Q: The target is the HicA protein: MNHSHRKVLHSLFAHPIPTNLHLHEVESVLRELGAEIGHSGHGRFTATLAGHHVSLHGGDHGLTRDEVAQVRKALEAAGIAPADFPA

The starting nanobody, numbered sequentially like the target, is: QVKLQESGGGLVQPGGSLRLSCASSVPISSFFNMGWYRQAPGKQRELVAGIYLGGATNYADSVKGRFTISRDDAKNTVFLQMNSLTTEDTAVYYCNAVAWYGTTRTEYWGQGTQVTVSS

Backbone model:
């Protein structure tokens, strides 16, 4: 996981919850952890990380706060902590 | 049924190198992550290095820059290259793998291989 992706992982756990994380950046982090990625015909992004499912609205803007929280919950449930990948 | 077999441990002088192997009886692509842990006498077992299905890796601070974890899916094997060894690296090294069956986490361990760094 490169330095840029480590920063994205740390941002996913930041307080307050960021609103400018782009879907592409989050996807890259999830792929490096081994998530199974899917896309719907309306830009909906889906991922399964260690059996934990994530479903996001795709788009040109950043993830919403609720979407960041959803990804964070999946990472936590899979046992992923930002400390495992120091920035 | 899942079996992890470590090999490559032994006695080495300070500054030396060893390469540990962990062979799996099943495809390693079936694991979410694999890793190496170590336990020295009188100490708690600690993570040394981890590798994830998608290729992400992590390391304990004490081994960064000296140890490298890698995987060979065709051989169902994970490796730990250990360079610039010191006496502080003396421990039993255990292979670990995590699989998720739905939302159920299952952990597998090898029996360990002794690494002794001594002049």
């Amino acid at each position: 996981m490169n330095h840029s992706h480590r920063k994205v992982l740390h941002s996913l756990f930041a307080h307050p919850i960021p609103t400018n994380l782009h879907l592409h950046e989050v996807e890259s982090v999830l792929r490096e952890l081994g998530a199974e990625i899917g896309h719907s015909g309306h830009g909906r992004f889906t991922a399964t990380l260690a059996g934990h499912h994530v479903s996001l609205h795709g788009g040109d803007h950043g993830l919403t706060r609720d979407e960041v929280a959803q990804v964070r919950k999946a990472l936590e449930a899979a046992g992923i902590a930002p400390a495992d990948f120091p920035a | 049924q899942v079996k992890l077999q470590e090999s490559g441990g032994g006695l080495v002088q300070p500054g030396g190198s060893l390469r540990l192997s962990c062979a799996s009886s099943v495809p390693i692509s079936s694991f979410f992550n694999m890793g190496w842990y170590r336990q020295a006498p009188g100490k708690q077992r600690e993570l040394v290095a981890g590798i994830y299905l998608g290729g992400a890796t992590n390391y304990a601070d004490s081994v960064k820059g000296r140890f490298t974890i890698s995987r060979d899916d065709a051989k169902n094997t994970v490796f730990l290259q250990m360079n610039s060894l010191t006496t502080e690296d003396t421990a039993v090294y255990y292979c670990n793998a995590v699989a998720w069956y739905g939302t159920t986490r299952t952990e597998y361990w090898g029996q360990g291989t002794q690494v002794t760094v001594s002049s």

A: All structures and binding effects here are computed predictions, not measurements.

Q: Round one is S30R/W100F. The binder's Ser30 has no steady contact, while Trp100 in CDR3 rests on target Ala50 and Ala78. What happens?

A: Predicted affinity increases, making this the running best. Phe100 covers both alanines, and Arg30 finds no steady partner. A smaller ring may suffice for that patch, though neither mutation is isolated.

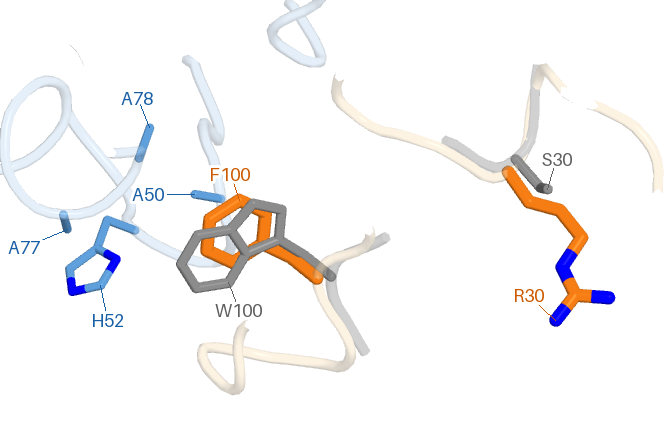
W100F/S30R near target Ala50 and Ala78, with old side chains gray, new ones orange and target residues blue. Only one of the repeated predictions is pictured each time, with dashes for its possible hydrogen bonds; only those that persist from model to model count as bonds in the text.

Q: Next is Y52L/L53I/N58T, in CDR2. Tyr52 lies against target Leu33, Ile80 and Phe85, and Leu53 against Gly34. Asn58 meets target Phe85 and hydrogen-bonds to Asp84's backbone.

A: The predicted loss is large, and no reliable binding arrangement emerges. Leucine may not fill the aromatic ring's hydrophobic site.

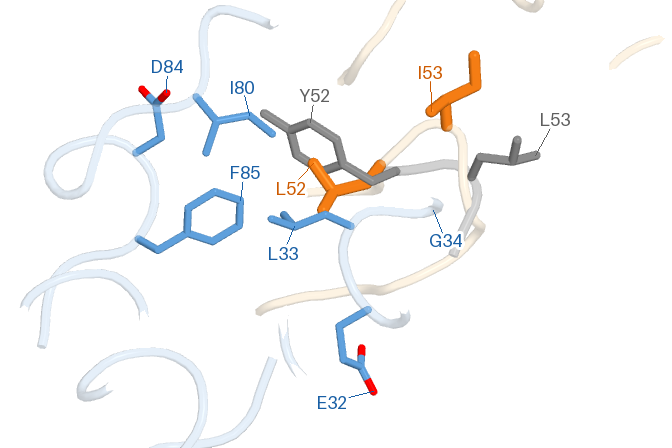
Y52L/L53I beside target Leu33, Gly34, Ile80 and Phe85.

Q: What about N58S/G102D? Asn58 contacts target Asp84 and Phe85; Gly102 grazes target Ala50 and Gly51.

A: It is predicted to bind much more weakly. Ser58 loses the hydrogen bond and most of the packing, probably through its shorter reach. Asp102 remains peripheral.

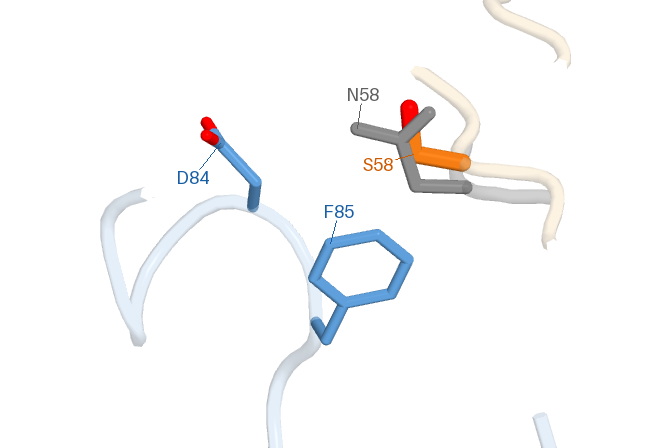
N58S beside target Asp84 and Phe85.

Q: And L53Q/G55E/F100W? Leu53 touches target Gly34, Gly55 makes a backbone hydrogen bond with target Glu32, and Phe100 covers the two alanines.

A: The modelled interface deteriorates sharply. Gln53 only brushes the target, although Trp100 adds target Ala77. Glu55 keeps the backbone bond but brings negative charge near Glu32, a possible cost.

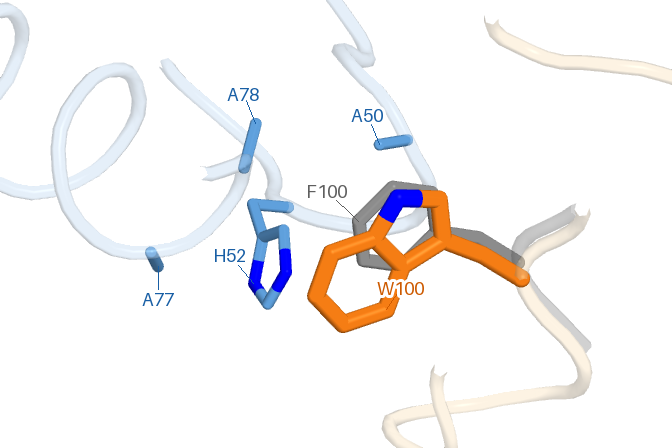
F100W near target Ala50, Ala77 and Ala78.

Q: Round five is L53S/T57D/N58M. Leu53 meets target Gly34, Thr57 skims target Met1, Arg6 and Phe85, and Asn58 bonds to target Asp84.

A: Predicted affinity decreases. Ser53 and Asp57 make little contact, and Met58 leans on target Asp84 and Phe85 without the hydrogen bond, which its side chain cannot donate. That and reduced packing at 53 may contribute.

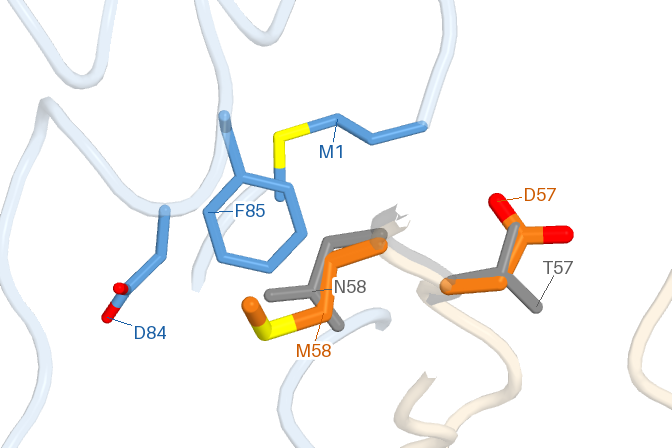
N58M/T57D near target Met1, Asp84 and Phe85.

Q: How does F32Q/L53P fare? Phe32 in CDR1 sits against target Leu49, Ala78 and Ile80, and Leu53 against Gly34.

A: It is predicted to be very damaging. Pro53 still meets target Gly34, but Gln32 hardly touches anything. A polar amide probably suits this hydrophobic patch poorly.

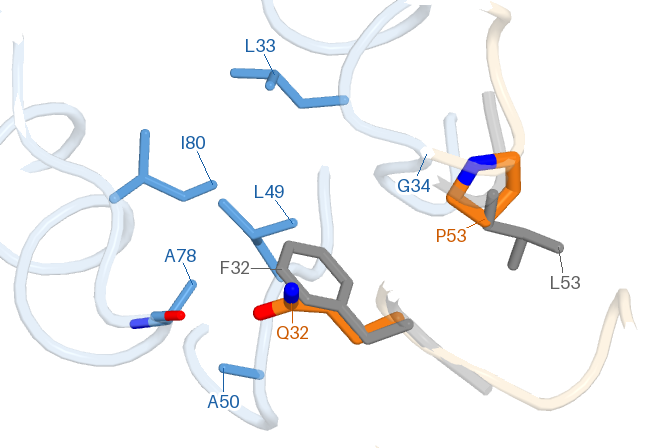
F32Q/L53P near target Gly34, Leu49, Ala78 and Ile80.

Q: Then comes G54Y/A56L/T103F. Gly54 lightly contacts target Arg31 through Gly34. Ala56 nestles against target Glu32 and Phe85, bonding to Glu32's backbone. Thr103 meets target Gly51 and His52.

A: A large predicted loss follows, without a trustworthy placement. All three residues grow, so crowding is plausible.

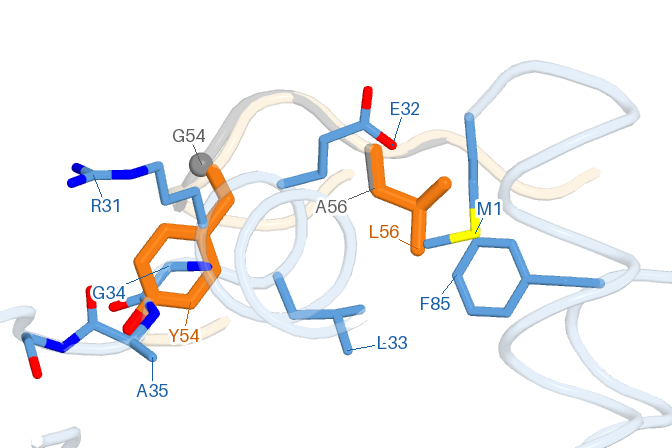
A56L/G54Y overlaid on the earlier pose, near target Glu32, Gly34 and Phe85.

Q: What of L53R/Y101T/G102D? Leu53 rests on target Gly34, Tyr101 has no lasting contact, and Gly102 grazes target Ala50 and Gly51.

A: The modelled interface improves, and this becomes the running best. Arg53 hydrogen-bonds to target Gly34's backbone and forms a salt bridge with Glu36. Asp102 gains a backbone bond with target Gly51, while Thr101 stays unengaged. Arginine's reach and positive charge likely help, though the credit cannot be separated.

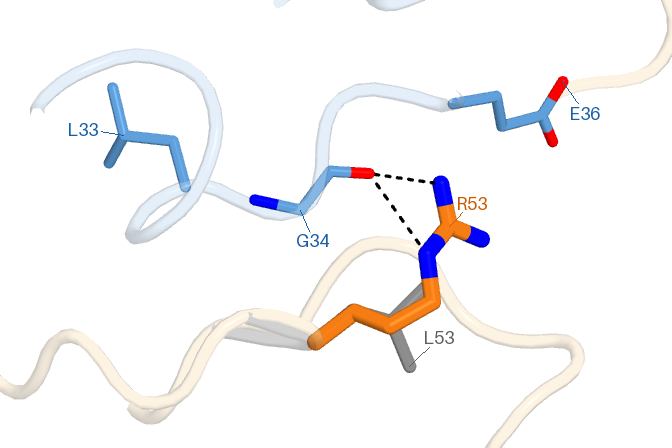
L53R beside target Gly34 and Glu36.

Q: Round nine is G54N/N58H. Gly54 borders target Arg31 through Gly34, and Asn58 now just packs against target Phe85.

A: Predicted affinity falls steeply, and the binder's position becomes uncertain. There may be no room for a side chain at 54, though His58 could also contribute.

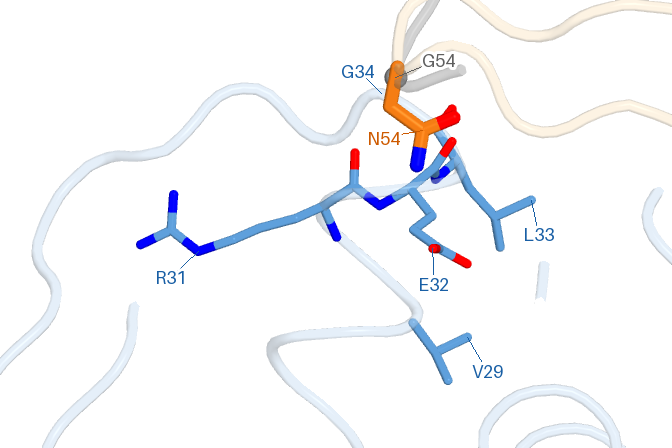
G54N overlaid on the earlier pose, near target Arg31 through Gly34.

Q: And F32Y/G54A/D102V? Phe32 covers target Leu49, Ala78 and Ile80, Gly54 borders the same stretch, and Asp102 bonds to target Gly51.

A: The combination is predicted to be highly damaging, with no dependable arrangement. Even a methyl group at 54 may disturb the loop, or tyrosine's hydroxyl may suit the hydrophobic patch badly.

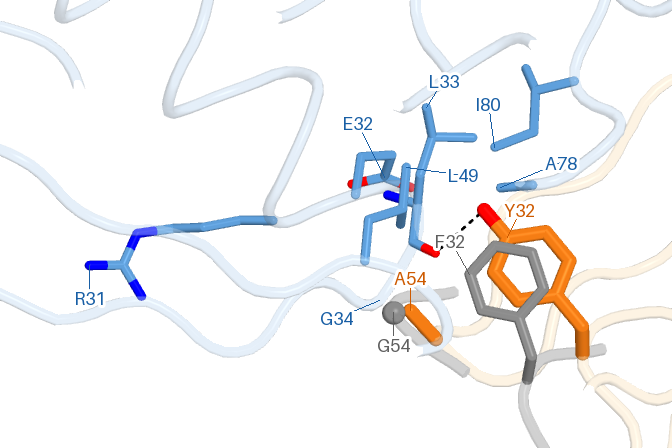
F32Y/G54A near target Glu32, Leu49, Ala78 and Ile80.

Q: Next is F32L/A99E/D102G. Phe32 and Asp102 have those same partners, and Ala99 has no steady one.

A: This is predicted to bind more tightly and becomes the running best. Leu32 keeps target Leu49 and Ala78 but gives up Ile80, and binder Ala56 picks up target Met1. Gly102 retains the backbone bond, which therefore needs no aspartate. Glu99 has no stable partner. These contacts do not clearly explain the gain.

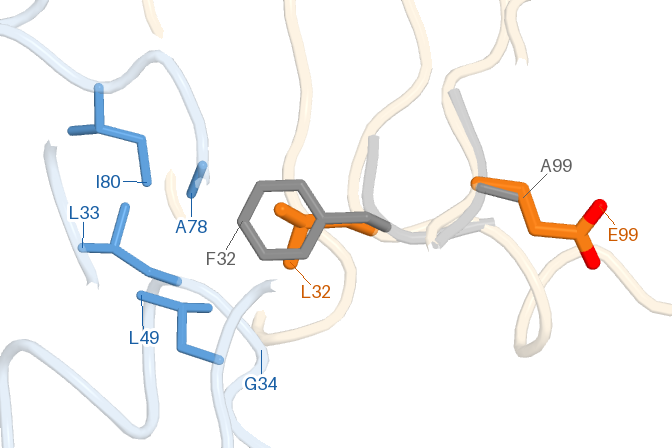
F32L/A99E near target Leu49, Ala78 and Ile80.

Q: What follows L32M/Y52L/G54R? Leu32 touches target Leu49 and Ala78, Tyr52 meets target Leu33, Ile80 and Phe85, and Gly54 skirts target Arg31 through Gly34.

A: Predicted binding is far weaker, with no credible placement. Both Tyr52 and Gly54 are replaced, as in earlier losses, so either could be responsible.

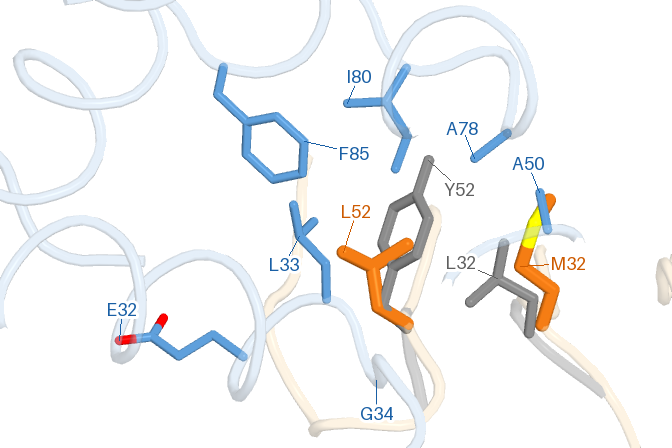
Y52L/L32M overlaid on the earlier pose, near target Leu33, Ala78, Ile80 and Phe85.

Q: Consider R53N/G54R/A56M. Arg53 holds target Gly34 and Glu36, Gly54 lies alongside, and Ala56 fits against target Met1, Glu32 and Phe85.

A: Again the predicted loss is large and the arrangement unresolved. Asparagine cannot form the salt bridge, and bulk at 54 and 56 may obstruct the approach.

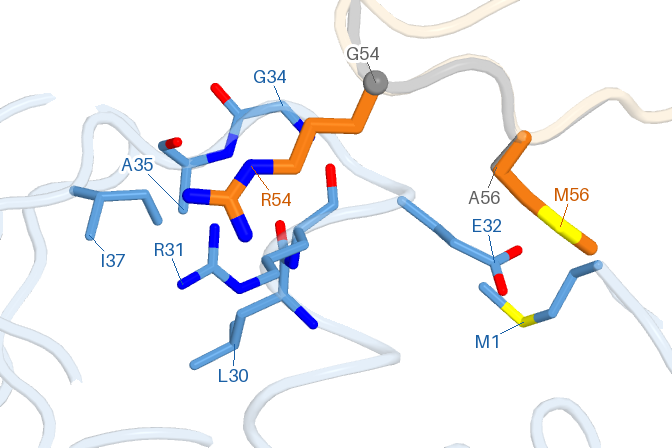
A56M/G54R overlaid on the earlier pose, near target Met1, Arg31 and Glu32.

Q: How about F100L/G102S? Phe100 covers target Ala50 and Ala78, and Gly102 bonds to target Gly51's backbone.

A: The modelled interface deteriorates greatly. Leu100 still reaches both alanines, but Ser102 loses the bond. Binder Arg53 also loses its salt bridge, and Leu32 slips off target Leu49, suggesting that the whole binder shifts.

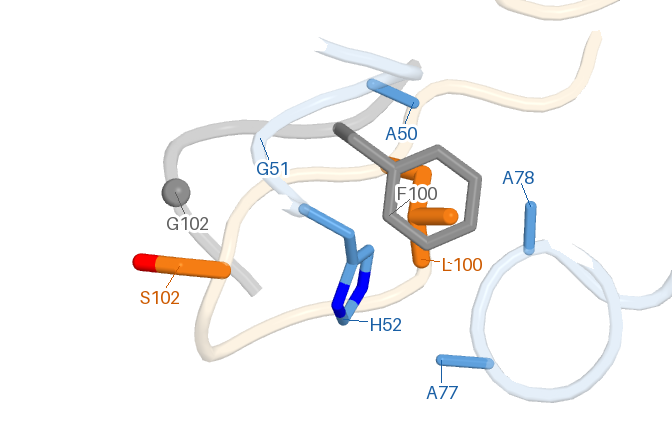
F100L/G102S near target Ala50, Gly51 and Ala78.

Q: Round fifteen is G54F/T57D/F100T. Gly54 flanks target Arg31 through Gly34, Thr57 brushes target Phe85, and Phe100 rests on the alanines.

A: Predicted affinity drops heavily, leaving no reliable placement. A ring at 54 could collide with the target, while threonine at 100 offers less hydrophobic surface.

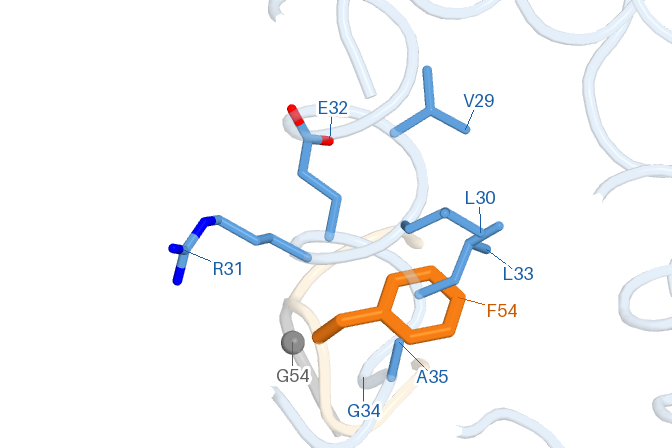
G54F overlaid on the earlier pose, near target Arg31 through Gly34.

Q: And G54T/G55Y? Gly54 borders that same stretch, and Gly55 makes its backbone bond with target Glu32.

A: This is predicted to be severely damaging, and the complex is again uncertain. The glycines probably permit a close approach or a turn that other residues adopt less easily.

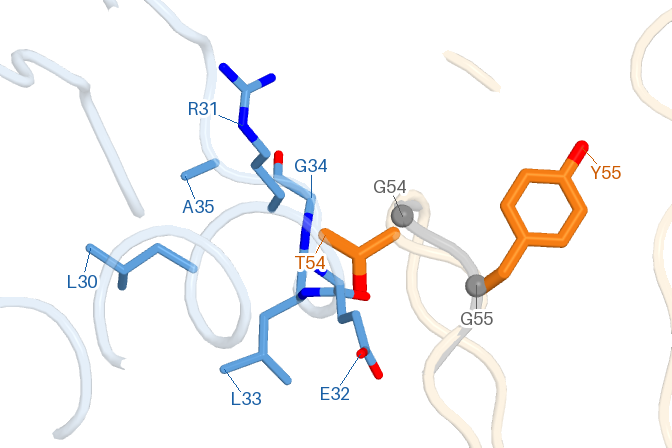
G54T/G55Y overlaid on the earlier pose, near target Arg31 through Gly34.

Q: Which design is best overall?

A: The one from round eleven, carrying S30R/F32L/L53R/A99E/W100F/Y101T. It has a confidently modelled interface and is predicted to bind much more tightly than the start.

Its sequence is: QVKLQESGGGLVQPGGSLRLSCASSVPISRFLNMGWYRQAPGKQRELVAGIYRGGATNYADSVKGRFTISRDDAKNTVFLQMNSLTTEDTAVYYCNAVEFTGTTRTEYWGQGTQVTVSS

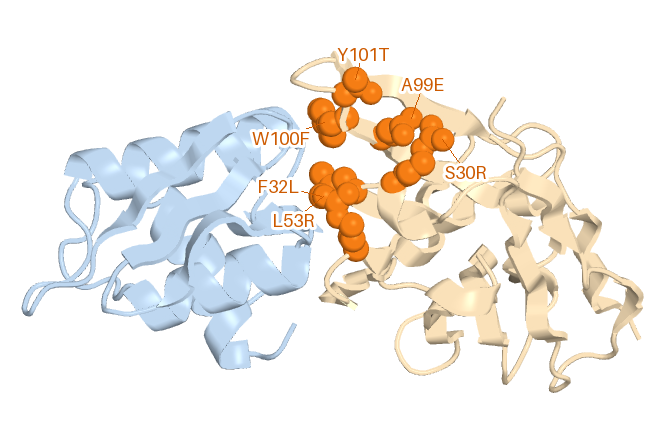
The final complex, with the target pale blue, the binder pale orange and changed side chains as orange spheres.

Q: What does this target want from a binder?

A: The predictions favor hydrophobic coverage: Tyr52 against target Leu33, Ile80 and Phe85, Leu32 against target Leu49 and Ala78, and Phe100 over target Ala50 and Ala78. They also favor a long, positive Arg53 reaching target Glu36, and Asn58 beside target Phe85. Small Gly55 and Ala56 make backbone bonds with target Glu32, as Gly102 does with target Gly51.

Above all, they favor keeping Gly54, since every variant replacing it loses a reliable placement. They also argue against bulk at 55 and 56, polar groups at 32, and shrinking Tyr52 or Phe100. Because mutations always come in groups, each single-position preference remains an inference.